# Side-chain replacements in a minibinder against a NifU family protein

The target was a NifU family protein from Fructobacillus.

Target sequence: MTNANLDNLYRQVLIDYAKNPHNYQKPLPADAVQVEKYNPSCGDIIQIKAQVVADTIEDISFDGNGCAISMAAASMLTDLLRGETLAGAKELLEKFSAMLVTDEEADPALGELALMQGVRKFPTRMKCATLASHATLAVINQVEEEQ

Starting minibinder sequence: PHDEFFRTLREVRDRVDPALFRVFKFEVRSGLAEVRERGPEAAREEVEFLREMYGRELEAAGLDVEDIFRRLERAFIRAQGVDPDDLLREFERQ

A model of the two together, with the target as the first chain:
């Protein structure tokens, strides 16, 4: 097995999400909290919306327009975080950030999102990979402030 | 003019499904913006990213991948002084 096979899987997953994003433009109740983040370098814009009941992310969606990396990250992140508690979601977001900035093996809890570690090969795209996670953390902080 | 660039984008658009072309075009816009910001030396880096992400899809569509990306590298350098959004709006008018 060669590194080329792992690179093909990574790329294929990103392209698949770019063609068929998950949780994209899914309507949520009017009281869902939403935050939009914008990457001025590349023009990516990602909006995260979450319905939080008690301390659980009951449903989560995203909207926006961006490169394959940002669309895939938003898709995988919203899949990962649906059903998580706010504390659990923050933990996962911290693990995701650590994966991108260190040489550590990705935590298995990240599941498919661990494939985004490949973005370190392209430093100018790092902001694309983190845009959705920054928007999600902002949503969580806003929900906590409103409690 | 930017005839080579427009022909290149049209060749890709005509061979790949619309969803793939949308994200490819967005990445091309991003590459144009990076080269405008950082200068012509960034063109190879941006084309390398495009090749890594999209090369196999373009090859599967029957395109000459090396030629497509060589043309894009030239286009990025030639378009440094042009607003990427203006350039892509002109493409859309064709």
């Amino acid at each position: 097995m060669t590194n080329a096979n792992l690179d093909n899987l990574y790329r294929q997953v990103l392209i698949d999400y770019a063609k068929n994003p998950h949780n994209y433009q899914k309507p949520l109740p009017a009281d869902a909290v939403q935050v939009e983040k914008y990457n001025p370098s590349c023009g990516d814009i990602i909006q995260i919306k979450a319905q939080v009941v008690a301390d659980t992310i009951e449903d989560i969606s995203f909207d926006g327009n961006g490169c394959a990396i940002s669309m895939a990250a938003a898709s995988m992140l919203t899949d990962l975080l649906r059903g998580e508690t706010l504390a659990g979601a923050k933990e996962l977001l911290e693990k995701f950030s650590a994966m991108l900035v260190t040489d550590e093996e990705a935590d298995p809890a990240l599941g498919e999102l661990a494939l985004m570690q490949g973005v370190r090969k392209f430093p100018t795209r790092m902001k694309c990979a983190t845009l959705a996670s920054h928007a999600t953390l902002a949503v969580i902080n806003q929900v906590e402030e409103e409690q | 003019p930017h005839d080579e660039f427009f022909r290149t984008l049209r060749e890709v658009r005509d061979r790949v499904d619309p969803a793939l072309f949308r994200v490819f075009k967005f990445e091309v816009r991003s590459g144009l913006a990076e080269v405008r910001e950082r200068g012509p030396e960034a063109a190879r880096e941006e084309v390398e990213f495009l090749r890594e992400m999209y090369g196999r899809e373009l090859e599967a569509a029957g395109l000459d991948v090396e030629d497509i990306f060589r043309r894009l590298e030239r286009a990025f350098i030639r378009a440094q002084g042009v607003d990427p959004d203006d350039l892509l709006r002109e493409f859309e008018r064709q």

All structures and effects on binding were computed rather than measured, with each outcome reflecting how a prediction judged the interface.

## Design 1: V16S

V16S seemed to leave predicted affinity intact. Neither valine nor serine made a lasting target contact from this binder loop, which probably explained the tolerance for a polar side chain. The starting design remained the incumbent, the best so far.

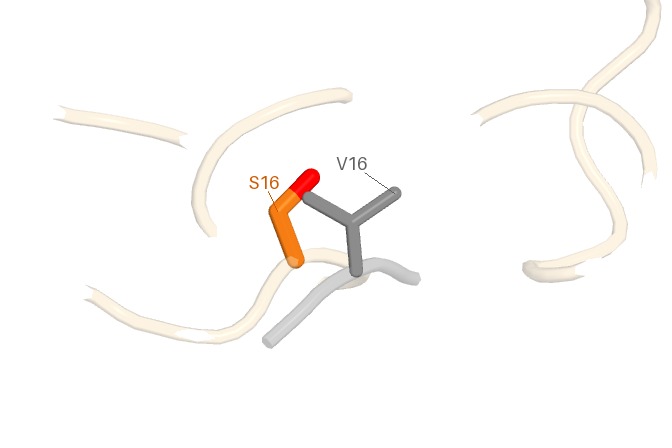
V16S, with the old side chain gray and the new one orange; target residues, blue in close-ups, are too distant to appear here. Throughout, dashed lines are the polar contacts of just the one model drawn; some don't hold up in repeat predictions, and the text doesn't count them.

## Design 2: E27D and F49Y

For the variant with E27D and F49Y, predicted affinity improved. On binder helix 2, the shorter D27 kept the packing against target C67 and the salt bridge to target R125, but lacked glutamate's hydrogen bond to the target's A68 backbone in this model. On helix 3, Y49 lay against target I69, F122 and R125, as phenylalanine had.

Elsewhere, binder R29 gained a hydrogen bond to the backbone of target C42, and binder E46 gained one to target T124. The helices may have settled more favorably, but this comparison could not separate the two replacements. Both were carried forward.

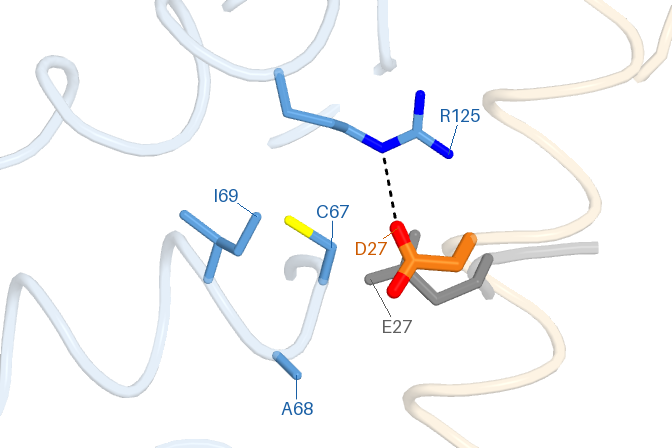
E27D beside target C67, A68, I69 and R125.

## Design 3: S30H

With S30H, affinity for the target was expected to increase. Serine on helix 2 had touched only target C42. Histidine packed against both C42 and R125, and formed hydrogen bonds to R125 and the target's T124 backbone. Its ring apparently supplied both reach and polar partners, outweighing the loss of binder F26's contacts with target G43 and D44. This design became the incumbent.

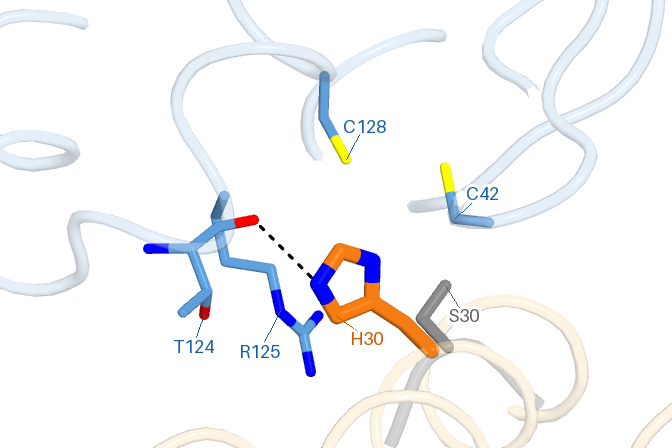
S30H among target C42, T124, R125 and C128.

## Design 4: F26T and R29L

Together, F26T and R29L appeared to preserve modelled affinity. On helix 2, F26 had covered target N65, G66 and C67, whereas threonine only grazed the last two. Leucine could not make R29's hydrogen bond to the target's C42 backbone, and binder H30 lost its hydrogen bonds too. New contacts, including those from binder R22 and V23 to target K19, may have compensated. Neither replacement was kept.

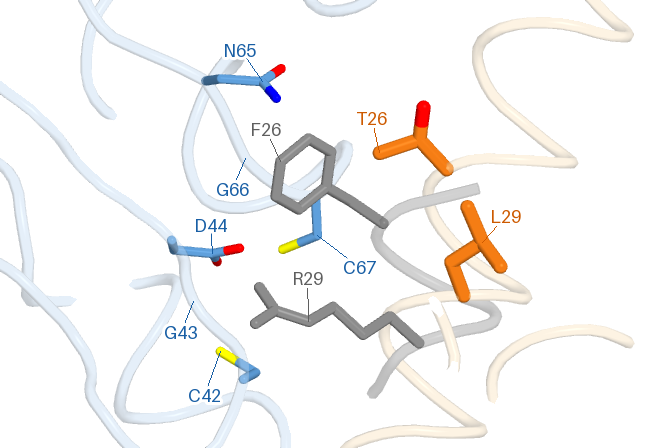
F26T and R29L near target C42 to D44 and N65 to C67.

## Design 5: H30D

For the H30D variant, computed affinity declined. Aspartate still touched target C42, but gave up histidine's contacts with T124 and R125. It also put a negative charge near target D44, so repulsion probably added to the cost of the lost hydrogen bonds. The incumbent kept H30.

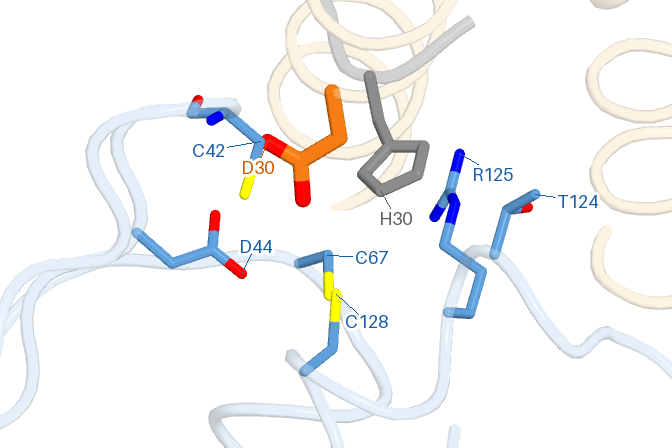
H30D with target C42, D44, T124 and R125.

## Design 6: Y49F

On reverting position 49 with Y49F, affinity was predicted to stay put. Phenylalanine retained the packing against target I69, F122 and R125 and also reached L6. The hydroxyl thus seemed dispensable, which pointed to E27D as the likelier source of the gain in design 2. Y49 stayed in the incumbent.

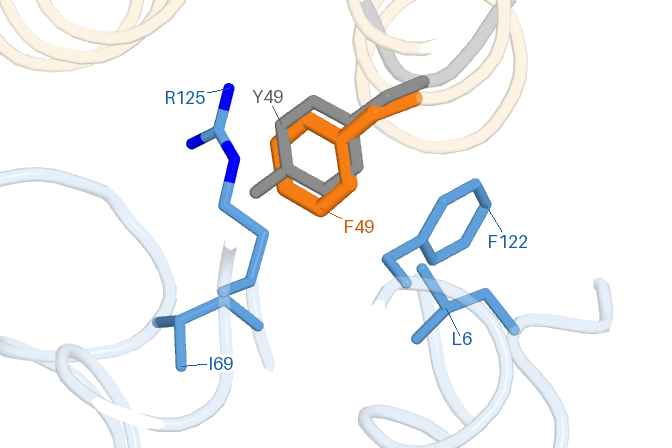
Y49F against target L6, I69, F122 and R125.

## Design 7: D17Y and H30M

D17Y with H30M seemed to diminish predicted affinity sharply. In the binder loop, tyrosine packed against target K19, which aspartate had only brushed. M30 touched target C42, R125 and C128, but made neither of histidine's hydrogen bonds. Their loss was a plausible cause, although removing a negative charge near K19 could also have mattered. Both replacements were dropped.

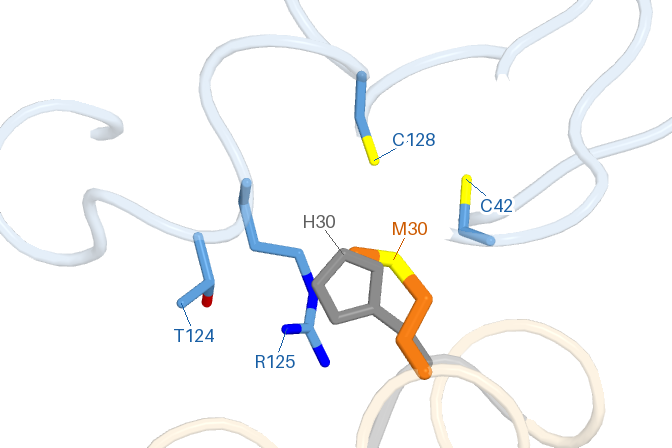
H30M among target C42, T124, R125 and C128.

## Design 8: E57P

For the E57P variant, modelled affinity held steady. Glutamate on helix 3 had rested against target I15, while proline found no stable partner. Proline also tends to disturb helices, so its tolerance suggested that the interface depended little on this position. The incumbent was unchanged.

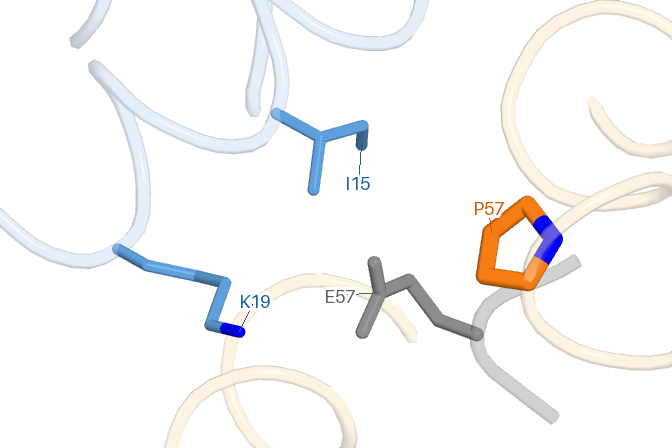
E57P near target I15 and K19.

## Design 9: D17S

With D17S, affinity was expected to remain about the same. Serine lost the binder loop's faint contact with target K19 and was not adopted. The charge at position 17 appeared unnecessary, making H30M the stronger suspect in design 7, although tyrosine's bulk had not been tested alone.

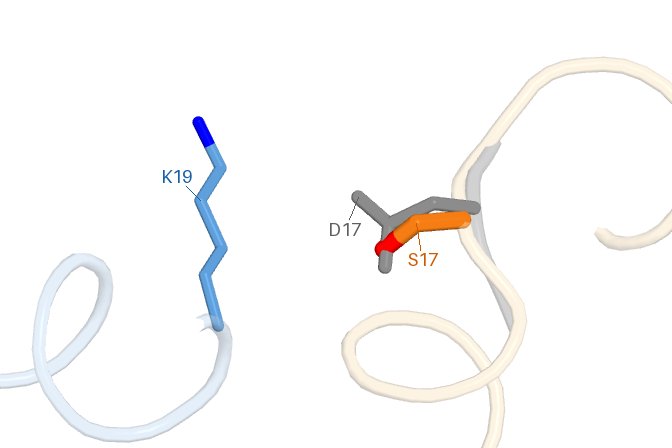
D17S beside target K19.

## Design 10: H30F

H30F appeared to weaken predicted binding. Phenylalanine packed broadly against target C42, T124, R125 and C128, but its ring could not reproduce histidine's hydrogen bonds to R125 and the T124 backbone. Extra nonpolar contact seemed a poor exchange for polar pairing here, and H30 was retained.

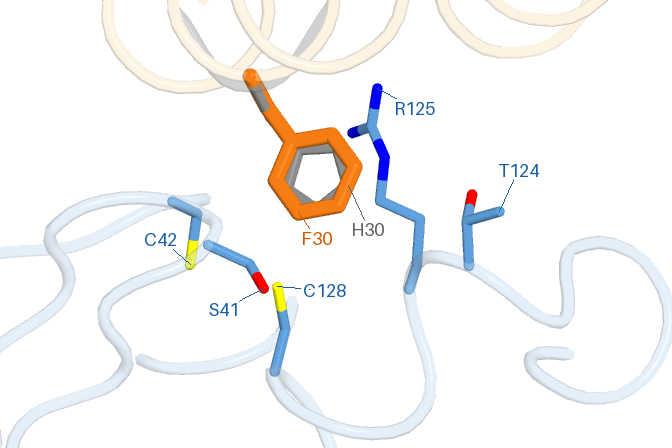
H30F with target S41, C42, T124, R125 and C128.

## Design 11: V23L and F26G

For the variant carrying V23L and F26G, computed affinity fell. On helix 2, V23 had packed against target A18, C67 and A68; leucine kept A18 but traded the others for K19. Glycine lost all of F26's contacts, and binder D27 lost a hydrogen bond it made to the target's A68 backbone in the incumbent. Either a poorly fitting leucine or a helix loosened by glycine could have been responsible. Neither was carried forward.

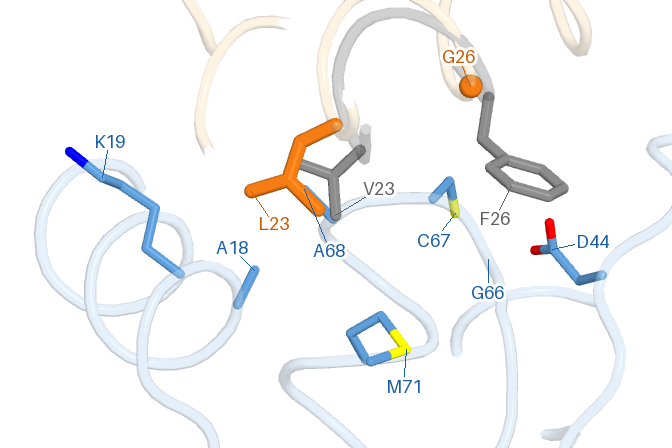
V23L and F26G near target A18, K19, G66, C67 and A68.

## Design 12: V47F

After V47F, affinity was predicted to change little. Neither side chain engaged the target consistently from this helix 3 position, so the added bulk presumably had no bearing on the interface. The incumbent kept valine.

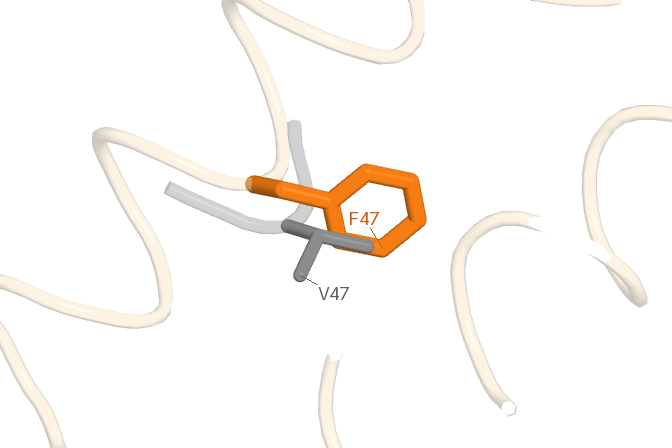
V47F, with no target residue near enough to be shown.

## Design 13: Y49F and E52D

Y49F with E52D seemed to leave computed affinity intact. F49 preserved the ring's packing against target I69, F122 and R125. Further along helix 3, D52 kept glutamate's salt bridge to target K121 and its contact with F122, and added packing, a salt bridge and a backbone hydrogen bond with target R11. The contacts did not explain why these additions brought no benefit. The incumbent stood.

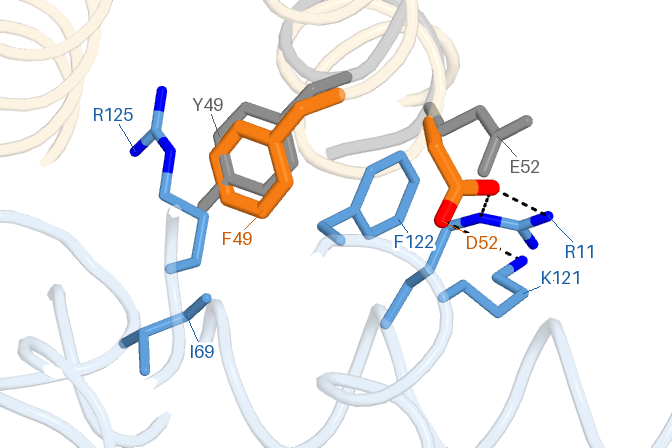
E52D and Y49F with target R11, I69, K121, F122 and R125.

## Design 14: E57K

For the E57K variant, predicted affinity stayed level. Lysine lay against target I15, as glutamate had, and added a hydrogen bond to target Q12. With both charge reversal and proline tolerated, binder position 57 looked permissive. The replacement was not kept.

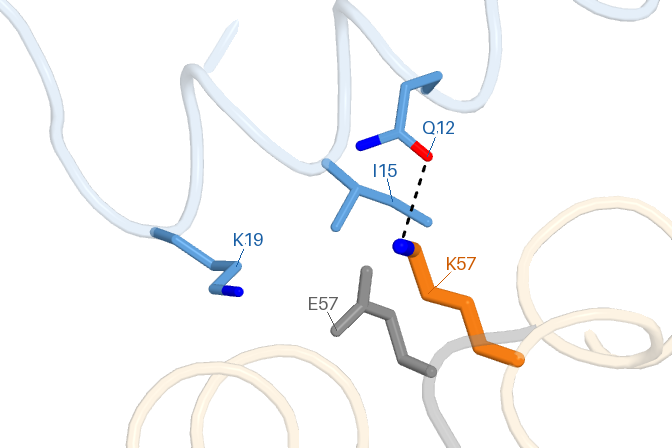
E57K near target Q12, I15 and K19.

## Design 15: R22T and Y49E

With R22T and Y49E, affinity was expected to drop steeply. Threonine on helix 2 lost arginine's glancing contact with target N65. E49 still touched target F122 and formed a salt bridge to R125, but no longer packed against I69 or R125. Binder E46 meanwhile lost its own salt bridge to R125 and its hydrogen bond to target T124.

The new acid may simply have displaced E46 while sacrificing the ring's hydrophobic surface, though a contribution from R22T could not be excluded. Both replacements were discarded.

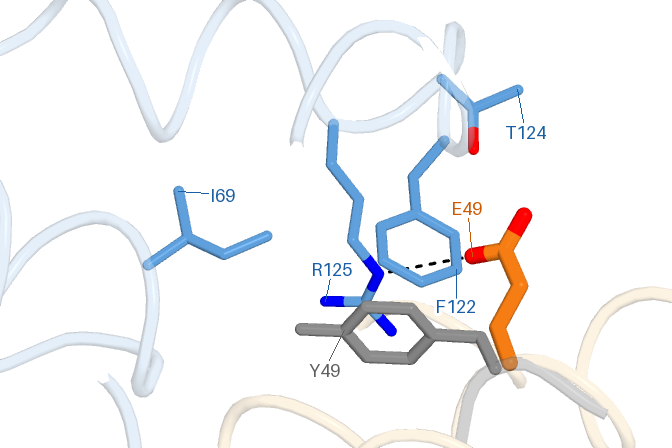
Y49E against target I69, F122, T124 and R125.

## Design 16: F26A

F26A seemed to enhance predicted affinity. Alanine only skimmed target G66 and C67, where the ring had packed against N65 through C67. However, binder R22 gained a hydrogen bond to the backbone of target K19, binder V23 reached that same lysine, and binder H30 reached target C67. Binder L20 and E57 lost contact with target I15, and binder D27 with C67.

Removing the ring may have let helix 2 seat differently. Alanine favors helices more than threonine or glycine does, which could explain why those smaller residues had brought no gain, although each had come with a second replacement. This design became the incumbent.

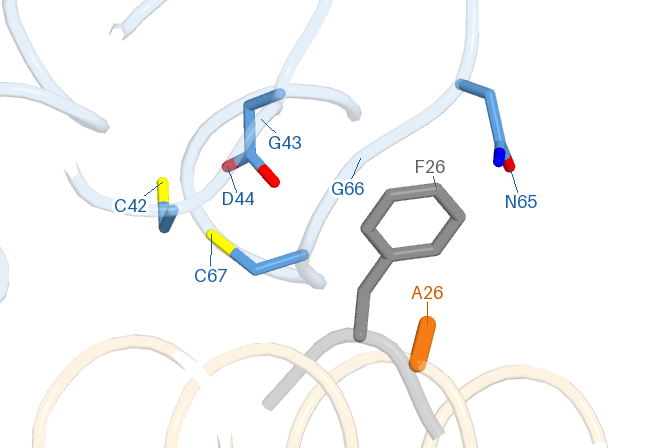
F26A beside target C42 to D44 and N65 to C67.

## Design 17: E34L

For the E34L variant, modelled affinity was essentially unchanged. Leucine on helix 2 kept glutamate's packing against target T124 but lost its hydrogen bond to target S41. A new contact between binder H30 and target C128 may have offset that loss. E34 was retained.

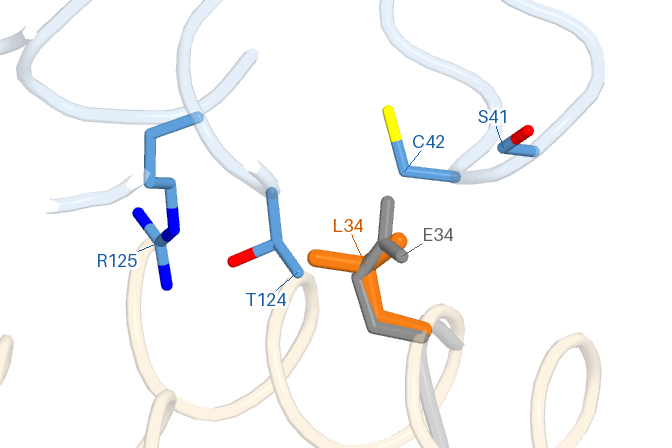
E34L near target S41, C42, T124 and R125.

## The resulting binder

Design 16 was the best overall, combining F26A, E27D, S30H and F49Y. Its interface was modelled with confidence, and its predicted binding was far better than that of the start.

Final sequence: PHDEFFRTLREVRDRVDPALFRVFKADVRHGLAEVRERGPEAAREEVEYLREMYGRELEAAGLDVEDIFRRLERAFIRAQGVDPDDLLREFERQ

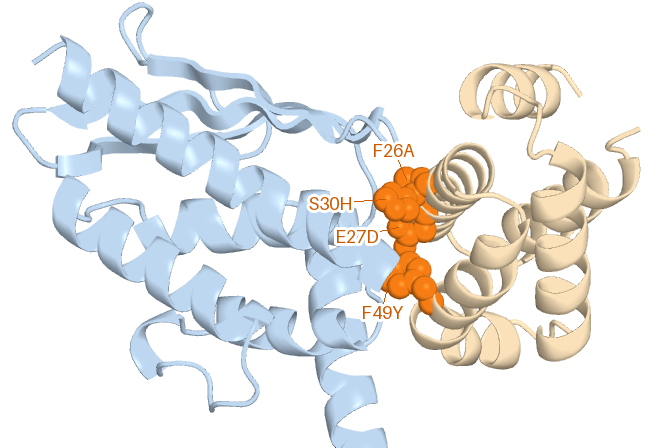
The final complex, with the target pale blue, the binder pale orange and the side chains that differ from the start as orange spheres.

## What this target wants from a binder

The predictions favored two helices converging on target R125. On binder helix 2, position 30 did best with histidine, which combined packing against target C42 and R125 with a hydrogen bond to the T124 backbone. Position 27 appeared to suit a short acid that paired with R125 and reached the target's A68 backbone. At position 26, alanine was preferred to a bulky ring.

On helix 3, the predictions favored an aromatic residue at position 49, either tyrosine or phenylalanine, against target I69, F122 and R125. Binder E46 and E52 flanked it with salt bridges to target R125 and K121, respectively. Binder M53 and Y54 covered target I15, although neither was varied. Binder positions 16, 34, 47 and 57 tolerated the replacements tried, and position 17 accepted serine.

The predictions argued against an acid or a purely nonpolar side chain at binder position 30. Less certainly, because the evidence came from paired replacements, they also disfavored an acid at 49 and the combination of leucine at 23 with glycine at 26.